# Side-chain substitutions in a minibinder for a PqqD family protein

The binder covers a varied surface on its target, a PqqD family protein from Bacillota. Aromatic and aliphatic side chains line a set of strands, acidic residues cluster on and beside them, and a helix presents leucines and arginines. The binder, a 94-residue miniprotein, meets this surface chiefly with its first strand and first helix.

Target sequence: MTKKDKAIQELCDSLGGDYKVQDIDLETCIYRDFGNGFDVEISGVYTTSQKKATIYLWCVGEGHYFQIVRIANGVARDEIGKVVEELFAYSEELIAQGYDSYEKVLAFLRQQREKKGRGVIAG

Starting binder: RLFEISHPGPLSDFVFEVLRSLRRLLRNLDAPPEFFENYKKLKKEVKEAKDKLDAEELLEMIKDHFENHFKDDESGIKDVEINPEEMTVIIEFD

Structure prediction before any mutation:
Amino acid sequence: MTKKDKAIQELCDSLGGDYKVQDIDLETCIYRDFGNGFDVEISGVYTTSQKKATIYLWCVGEGHYFQIVRIANGVARDEIGKVVEELFAYSEELIAQGYDSYEKVLAFLRQQREKKGRGVIAG
Amino acid sequence: RLFEISHPGPLSDFVFEVLRSLRRLLRNLDAPPEFFENYKKLKKEVKEAKDKLDAEELLEMIKDHFENHFKDDESGIKDVEINPEEMTVIIEFD
Repeated sequence: MTKKDKAIQELCDSLGGDYKVQDIDLETCIYRDFGNGFDVEISGVYTTSQKKATIYLWCVGEGHYFQIVRIANGVARDEIGKVVEELFAYSEELIAQGYDSYEKVLAFLRQQREKKGRGVIAG
Repeated sequence: RLFEISHPGPLSDFVFEVLRSLRRLLRNLDAPPEFFENYKKLKKEVKEAKDKLDAEELLEMIKDHFENHFKDDESGIKDVEINPEEMTVIIEFD
């Protein structure tokens, strides 16, 4: 186990018992399944030379389906837990608004992209 | 099976969304390690080119890599369609 691996595990332990170190080929990340159809992946959590994290909120469907829903860039290491809780709250807001399945979340994302003037998806 | 990548943001962010989604798909398909090495090379090339190429050129680079290095019976990826104007990537997989 490298010093980098130990630093990542120490950060993961500090975040709490719901977090796991996940070694996704060529990058070690910290992962948390929200249990509501959404999960988060935390990258950029290496040694002191890695100052900011990127946190991905995913919506996960059955089988191999998944979609990035939101990205938090430039997250300070001491802010990771707070940002993850904000992303959890956002996922719960989507569910409460009726976006409670993978297909509905995908439709929501298509609508958001159209509002920005690009990227309406034809499947 | 078809997998669609969608992102509600500017085209430049979409390039990195595609890369991140590809990585997760390869993991979910249990792709052999050589495909993760191919992913690493692609990511490096995109990072090196991001200040030289616009987002559409970067997506074309990603499409070429898909066709040459990821479309394979062993990876589980059968085909990839990238449409920069619609900001969509459609991946056919097992």

All structures and outcomes described here are computed predictions of the interface, not measurements. Each variant is made from, and compared with, the best design so far, called the incumbent. Residues belong to the binder unless marked as the target's.

## Leu2 to Ala, Pro8 to Leu

Ala replaces Leu2, whose backbone hydrogen-bonds to target Tyr65, and Leu replaces Pro8, which rests against target Leu109, Gln112 and Arg113. Predicted binding is essentially unchanged, so the starting design stays. Ala2 loses the hydrogen bond, while Leu8 keeps the packing and adds a backbone bond to target Lys116, perhaps an even trade.

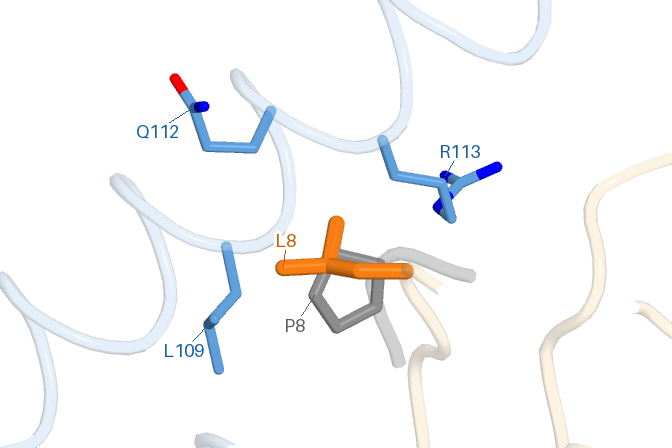
Pro8 to Leu beside target Leu109, Gln112 and Arg113, with the old side chain gray, the new one orange and target residues blue. Throughout, dashed lines are the polar contacts of just the one model drawn; the text goes by what most predictions agree on, which may be fewer bonds.

## Lys43 to His, Glu85 to Ser

Lys43, grazing target Glu27, becomes His, and Glu85, grazing target Arg118, becomes Ser. The predicted effect is neutral and the incumbent stands. Neither new residue makes steady contact, and there was probably little to lose.

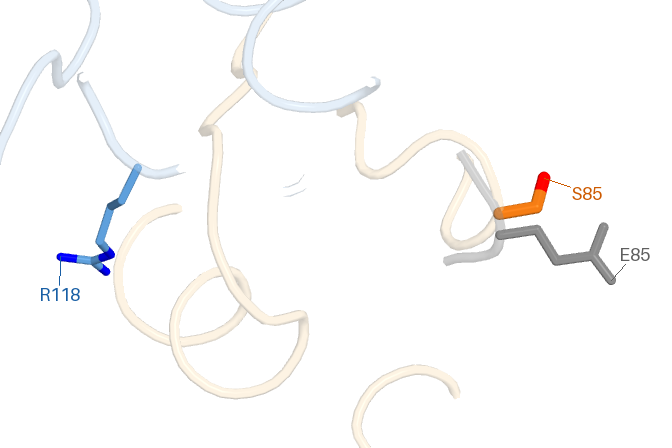
Glu85 to Ser, with target Arg118.

## Glu4 to Tyr, Phe14 to Met, Arg20 to Gln, Phe36 to Lys

Tyr replaces Glu4, the salt-bridge partner of target Arg110, and Met replaces Phe14, which lacks steady contact. Gln replaces Arg20, which pairs with target Glu27 and Glu41 and lies against Tyr56, Trp58 and Ile68. Lys replaces Phe36, which sits against target Asp25.

The combination is predicted to boost binding and becomes the incumbent. Tyr4 packs against target Leu106 and Arg110, hydrogen-bonding to the latter. Gln20 keeps the aromatic contacts and hydrogen-bonds to target Glu27. Lys36 and Lys43 form salt bridges with target Asp25 and Glu27, respectively. Better charge matching along this acidic loop plausibly contributes, though no substitution can be credited alone.

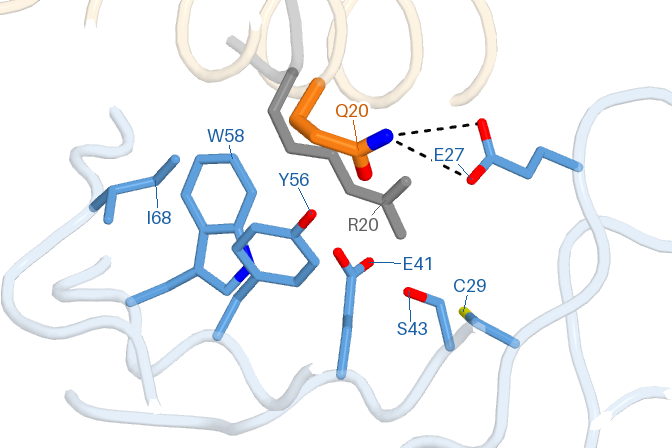
Arg20 to Gln among target Glu27, Glu41, Tyr56 and Trp58.

## Phe3 to Leu, Ser6 to Ile

Phe3, lying against target Phe66, becomes Leu, and Ser6, brushing target Gln67 and Leu109, becomes Ile. The variant comes out ahead in the prediction, and both substitutions are kept. Leu3 reaches target Tyr65 as well as Phe66. Ile6 makes a backbone hydrogen bond to target Gln67 and settles against Leu106, Leu109 and Arg110 of the target helix. The pair probably buries more nonpolar surface.

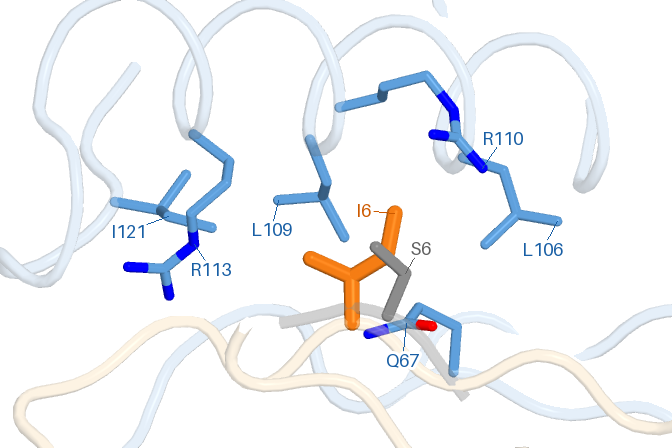
Ser6 to Ile near target Gln67, Leu106, Leu109 and Arg110.

## Leu3 to Ile, Pro8 to Ile, Arg24 to Tyr, Arg27 to Pro

Ile replaces both Leu3, on target Tyr65 and Phe66, and Pro8, now on target Ile68 and Val69. Tyr replaces Arg24, which pairs with target Asp39 and Glu41 and lies across Trp58 and Phe66. Pro replaces Arg27, which pairs with target Asp23 and Glu41.

The predicted effect is strongly negative, and the variant is dropped. No reliable bound arrangement emerges, so new contacts cannot be described. Removing both charges and putting proline into a helix are plausible causes.

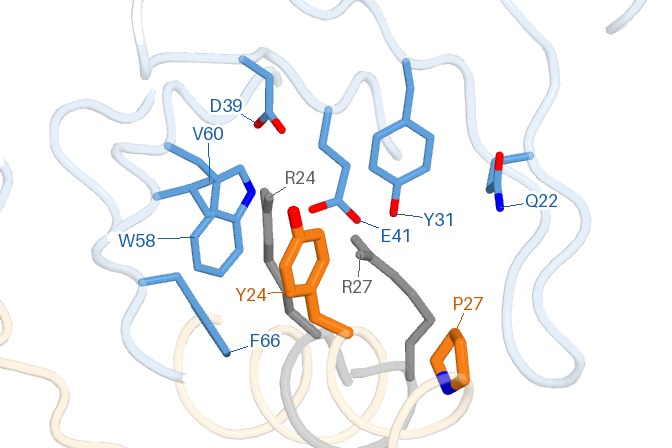
Arg24 to Tyr and Arg27 to Pro, with target Asp39, Glu41, Trp58 and Phe66.

## Tyr4 to His, Glu17 to Arg, Leu25 to Asn, Glu85 to Asp

Tyr4, on target Arg110, becomes His; Glu17, on target Ile68 and Ile71, becomes Arg; Leu25, on target Phe66, becomes Asn; and Glu85, without steady contact, becomes Asp. This set is expected to hurt considerably and is discarded. His4 hardly reaches the target, while Arg17 keeps the isoleucine contacts. Asn25 hydrogen-bonds to the backbone of target Phe66, but Leu3 loses that ring. A polar amide may suit this hydrophobic patch poorly.

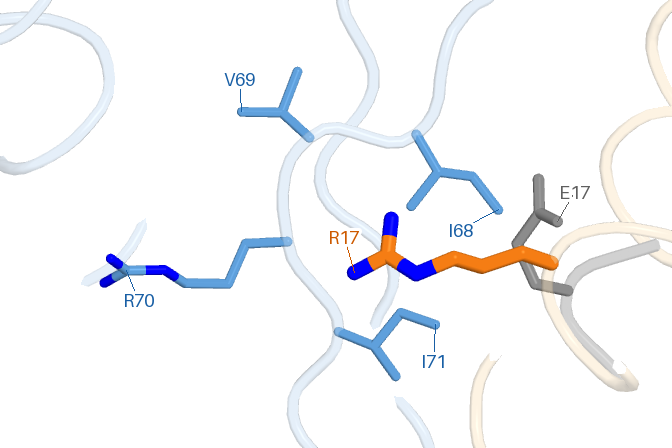
Glu17 to Arg beside target Ile68, Arg70 and Ile71.

## Leu3 to Gly, Pro84 to Ser

Gly replaces Leu3, which covers target Tyr65 and Phe66, and Ser replaces Pro84, which has no steady partner. The variant falls far behind the incumbent in the prediction. Gly3 only skims target Tyr65, and Ser84 gains no contact. Lost aromatic packing is the likeliest explanation, and glycine may also loosen the strand.

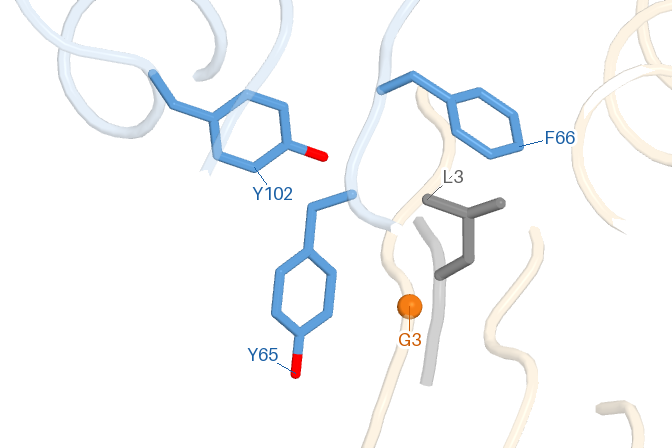
Leu3 to Gly, with target Tyr65, Phe66 and Tyr102.

## Asn28 to Lys, Phe93 to Leu

Asn28, which touches target His64 and hydrogen-bonds to it through the backbone, becomes Lys. Phe93, against target His64 and Tyr65, becomes Leu. The pair is predicted to diminish binding and is not kept. Lys28 moves to target Phe66, and Leu93 retains only target His64. Leu3 loses its aromatic partners and Ile6 its backbone bond, suggesting that the first strand shifts.

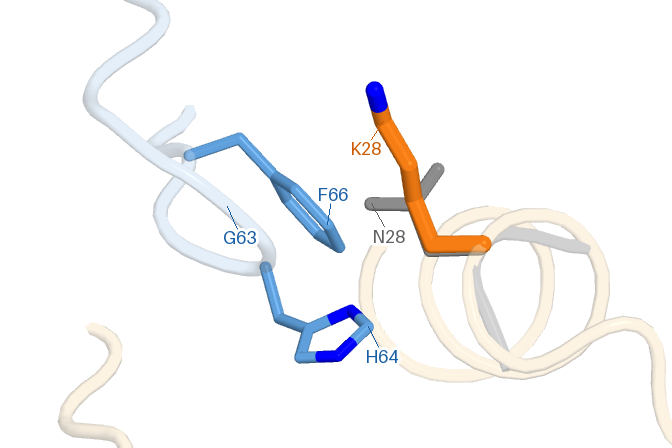
Asn28 to Lys near target His64 and Phe66.

## Arg27 to Tyr, Pro84 to Asp

Tyr replaces Arg27, partner of target Asp23 and Glu41, and Asp replaces the noncontacting Pro84. The prediction comes out level, leaving the incumbent in place. Tyr27 rests on target Asp23, and Asp84 makes a backbone hydrogen bond to target Arg118. The salt bridges of Arg27 appear dispensable, or else the new bond offsets their loss.

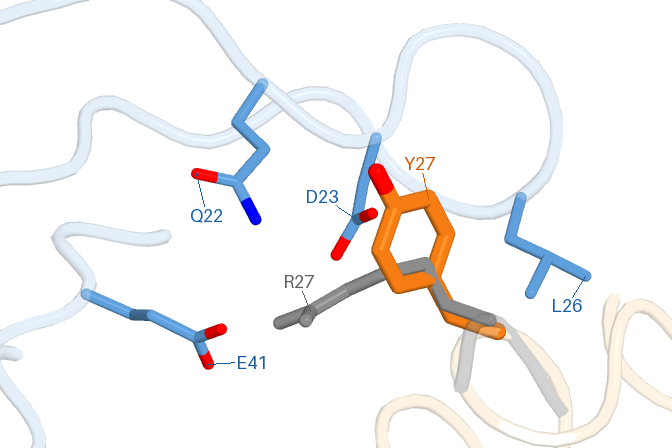
Arg27 to Tyr beside target Gln22, Asp23 and Glu41.

## Pro8 to Val, Phe16 to Ser, Arg24 to Asp, Glu56 to Asp

Pro8, on target Ile68 and Val69, becomes Val, and Phe16, grazing target Tyr56, becomes Ser. Asp replaces both the noncontacting Glu56 and Arg24, partner of target Asp39 and Glu41. Predicted binding is greatly diminished, no dependable complex emerges, and the incumbent remains. Asp24 would face like charges, a likely source of repulsion, although losing Phe16 could also unsettle the binder's fold.

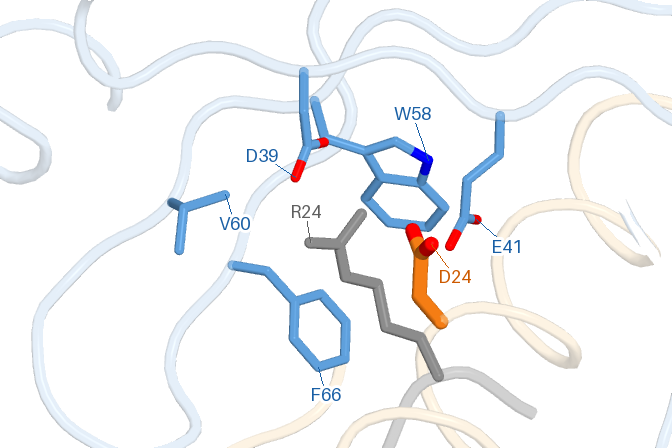
Arg24 to Asp near target Asp39, Glu41 and Trp58, with the variant laid onto the earlier design's pose.

## Leu2 to Ala, Asp13 to Asn, Gln20 to Arg, Arg23 to Lys

Ala replaces Leu2, now grazing target Tyr65, and Asn replaces Asp13, hydrogen-bonded to target Asn73. Arg replaces Gln20, which meets target Glu27, Tyr56 and Trp58. Lys replaces Arg23, which pairs with target Asp23 and Glu41 and touches Leu26 and Glu27.

The predicted effect is negative, so none is kept. Asn13 loses the hydrogen bond, while Lys23 preserves the salt bridges. Arg20 pairs with target Glu27 and Glu41, but Arg24 and Arg27 lose the latter, so the basic side chains may be competing.

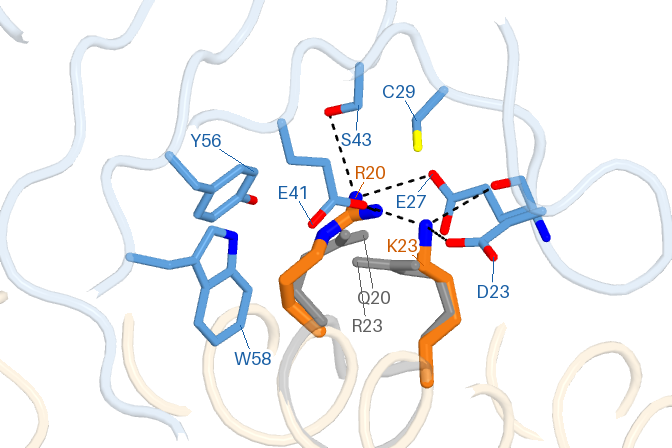
Gln20 to Arg and Arg23 to Lys, with target Asp23, Glu27 and Glu41.

## Arg1 to Gly, Gln20 to Arg, Lys36 to Val, Met87 to Gly

Gly replaces Arg1, skimming target His64 and Tyr65, and Met87, lying on target Arg113. Gln20, bonded to target Glu27, becomes Arg, and Lys36, paired with target Asp25, becomes Val. The variant is expected to hurt binding badly and is set aside. Arg20 regains its salt bridges, but Val36 touches only target Leu26, and both glycines make marginal contact. The lost charge pair and packing may outweigh the gain.

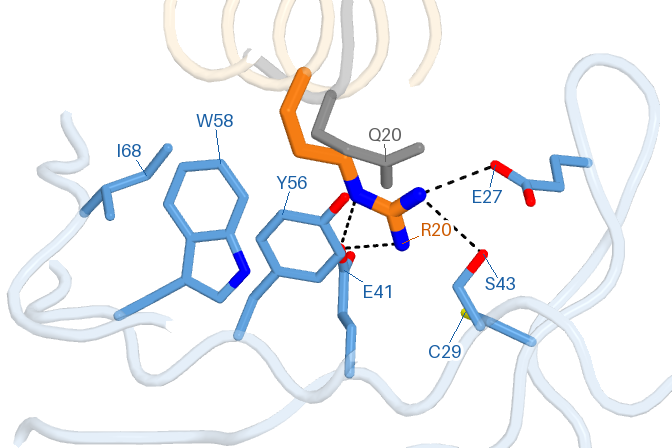
Gln20 to Arg among target Glu27, Glu41, Ser43 and Trp58.

## Pro8 to Ile, Asp13 to Glu, Gln20 to Pro, Lys36 to Ile

Ile replaces Pro8, on target Ile68 and Val69, and Lys36, paired with target Asp25. Asp13, bonded to target Asn73, becomes Glu, and Gln20, bonded to target Glu27, becomes Pro. The incumbent stays far ahead in the prediction. Ile8 shifts to target Gln112 and Arg113, and the polar links at positions 13, 20 and 36 disappear. Pro20 still meets the target's aromatic rings but probably strains its own helix.

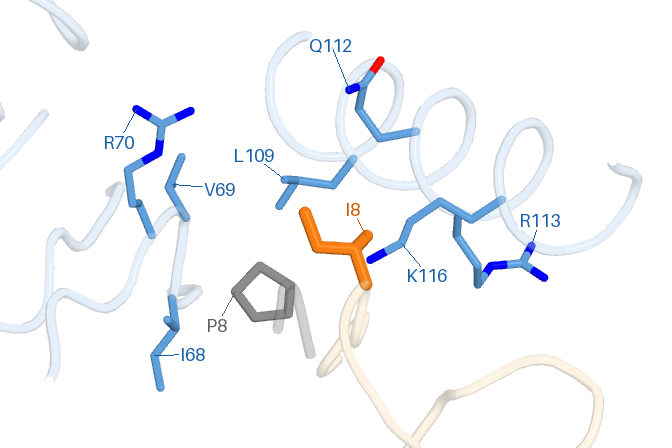
Pro8 to Ile, with target Ile68, Val69, Gln112 and Arg113.

## Arg23 to Gln, Leu25 to Val, Pro84 to Thr, Phe93 to His

Arg23, paired with target Asp23 and Glu41, becomes Gln; Leu25, on target Phe66, becomes Val; the noncontacting Pro84 becomes Thr; and Phe93, on target His64 and Tyr65, becomes His. A large loss of binding is predicted, and the variant is dropped. Val25 retains its contact, but Gln23 exchanges salt bridges for a hydrogen bond to the backbone of target Glu27, and His93 disengages. Both losses could matter.

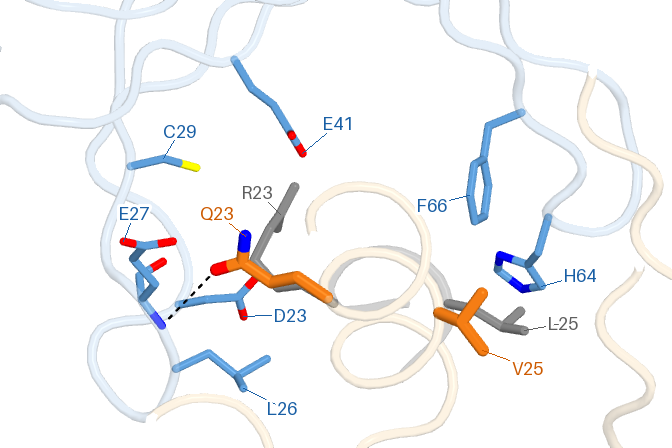
Arg23 to Gln and Leu25 to Val, with target Asp23, Glu27, Glu41 and Phe66.

## Leu26 to Val, Lys43 to Tyr

Val replaces binder Leu26, which grazes the target's own Leu26, and Tyr replaces Lys43, now paired with target Glu27. The predicted effect is sharply negative, and the incumbent holds. Val26 packs against target Leu26, but Tyr43 has no steady partner. Unlike the earlier histidine, it removes an established salt bridge, which may explain the difference. Leu3 and Ile6 also lose contacts, for no evident local reason.

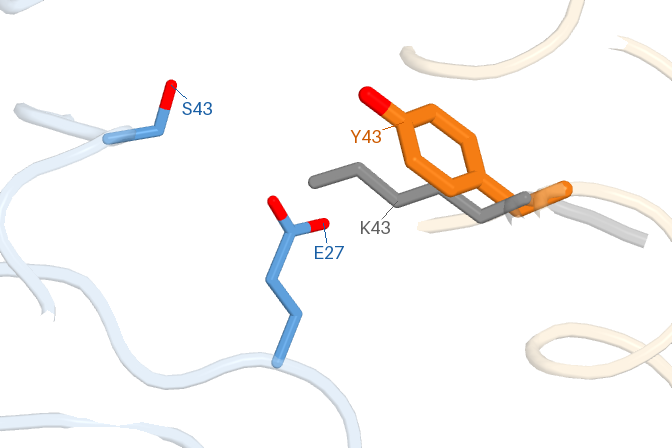
Lys43 to Tyr near target Glu27 and Ser43.

## Ile5 to Leu, His7 to Phe, Pro8 to Thr, Pro10 to Ser

Ile5, brushing target Phe66 and Gln67, becomes Leu, and His7, whose backbone bonds to target Arg113, becomes Phe. Pro8, on target Ile68 and Val69, becomes Thr, and the noncontacting Pro10 becomes Ser.

These substitutions are expected to help, and all pass into the incumbent. Leu5 packs against target Phe66, whereas Phe7 and Thr8 only graze the target and Ser10 stays clear. Arg24 loses its bridge to target Glu41. Added packing or a more relaxed loop may contribute, but the contacts do not fully explain the gain.

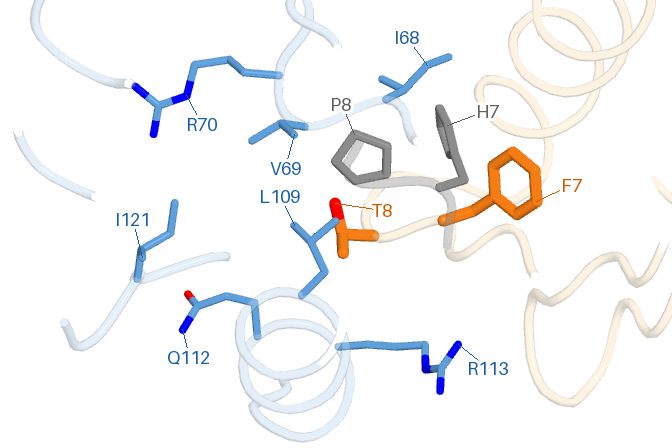
Pro8 to Thr and His7 to Phe, with target Ile68, Val69, Leu109 and Arg113.

## Glu17 to Gln, Arg27 to Tyr, Lys36 to Met, Glu86 to Ile

Glu17, on target Ile68 and Ile71, becomes Gln; Arg27, paired with target Asp23 and Glu41, becomes Tyr; Lys36, paired with target Asp25, becomes Met; and Glu86, backbone-bonded to target Arg113, becomes Ile. The set is predicted to diminish binding severely and is rejected. Positions 17 and 86 keep their contacts, while Tyr27 and Met36 turn to target Ile24, and Tyr27 also to target Gln22. Since Tyr27 was tolerated earlier, losing both charges together may be the problem.

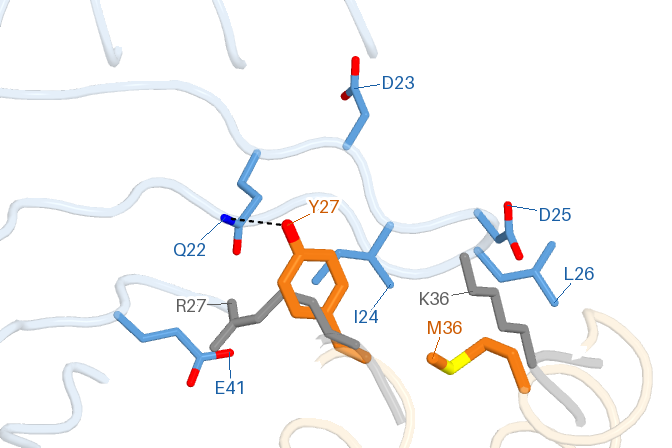
Arg27 to Tyr and Lys36 to Met, with target Gln22, Asp23, Ile24 and Asp25.

## Ile6 to Met, Leu26 to Trp, Lys36 to His, Lys40 to Ile

Met replaces Ile6, seated against the target helix, and Trp replaces Leu26, grazing target Leu26. His replaces Lys36, paired with target Asp25, and Ile replaces Lys40, bonded to that aspartate's backbone. The variant comes out behind in the prediction and is not retained. Met6 keeps its contacts and adds target Arg113, while Trp26 finds no steady partner. His36 and Ile40 touch only target Leu26, so releasing the aspartate is a plausible cost.

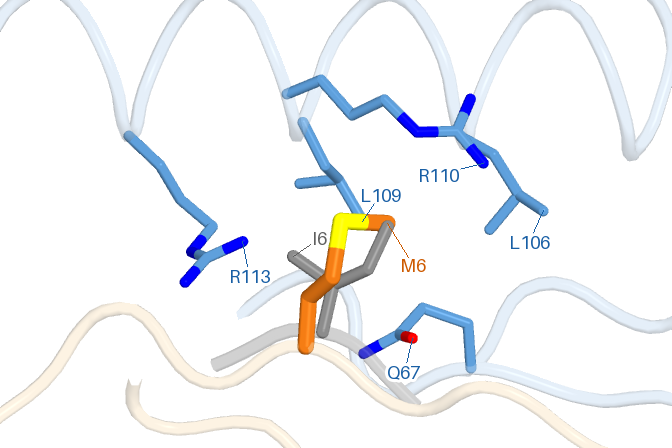
Ile6 to Met beside target Leu106, Leu109, Arg110 and Arg113.

## Arg1 to Glu, Leu3 to Ile, Tyr4 to Arg, Lys40 to Ile

Arg1, skimming target Tyr65, becomes Glu, and Tyr4, now skimming target Gln67 and Tyr102, becomes Arg. Ile replaces Leu3, on target Tyr65 and Phe66, and Lys40, bonded to the backbone of target Asp25. The predicted effect is negligible, so the incumbent stays. Ile3 preserves the aromatic packing, Arg4 remains peripheral, and Glu1 hydrogen-bonds to target Tyr65, perhaps offsetting the bond lost at position 40.

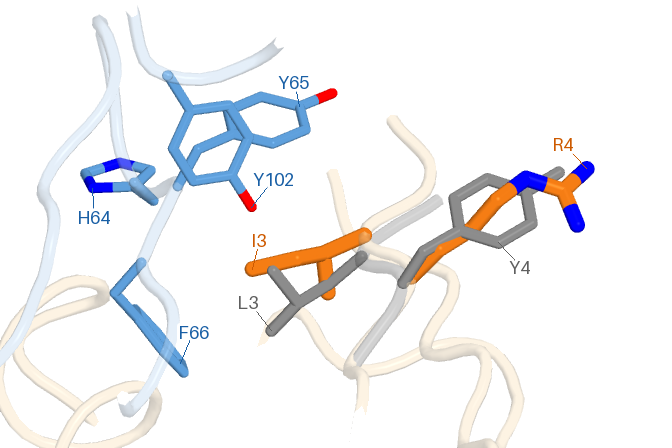
Leu3 to Ile and Tyr4 to Arg near target Tyr65, Phe66 and Tyr102.

## The resulting design and what the target favors

The best design overall carries Leu3, Tyr4, Leu5, Ile6, Phe7, Thr8, Ser10, Met14, Gln20 and Lys36. It is predicted to bind far better than the starting design, with a confidently modelled interface.

Final binder: RLLYLIFTGSLSDMVFEVLQSLRRLLRNLDAPPEFKENYKKLKKEVKEAKDKLDAEELLEMIKDHFENHFKDDESGIKDVEINPEEMTVIIEFD

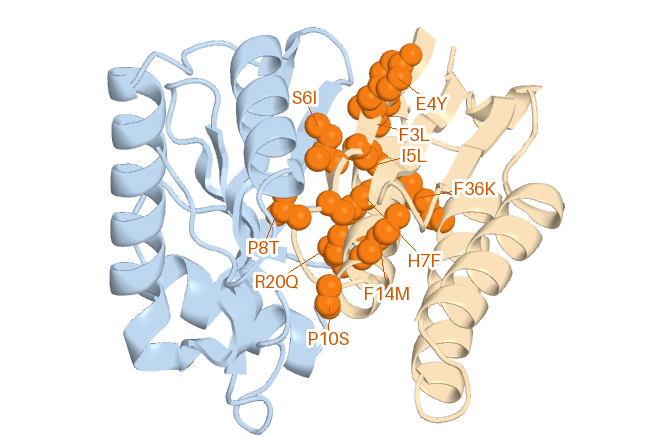
The whole final complex, with the target pale blue, the binder pale orange and side chains that differ from the start as orange spheres.

The predictions favor hydrophobic cover for target His64, Tyr65 and Phe66, supplied by Leu or Ile at position 3 together with Leu5, Leu25, Leu29 and Phe93, with Asn28 adding a backbone hydrogen bond. At position 6 they favor a nonpolar side chain such as Ile against target Leu106 and Leu109.

On the acidic side, they favor positive charges: Arg23 toward target Asp23 and Glu41, Arg24 toward target Asp39, Lys36 toward target Asp25 and Lys43 toward target Glu27. Arg27 and Lys40 appear more replaceable, and neutral Gln20 accompanies better predictions than another arginine.

Designs fare worse in the predictions when they put proline in the first helix, glycine at position 3 or an acid at position 24, or give up Lys36 or Phe93. Because every variant combines substitutions, these preferences remain inferences about individual positions.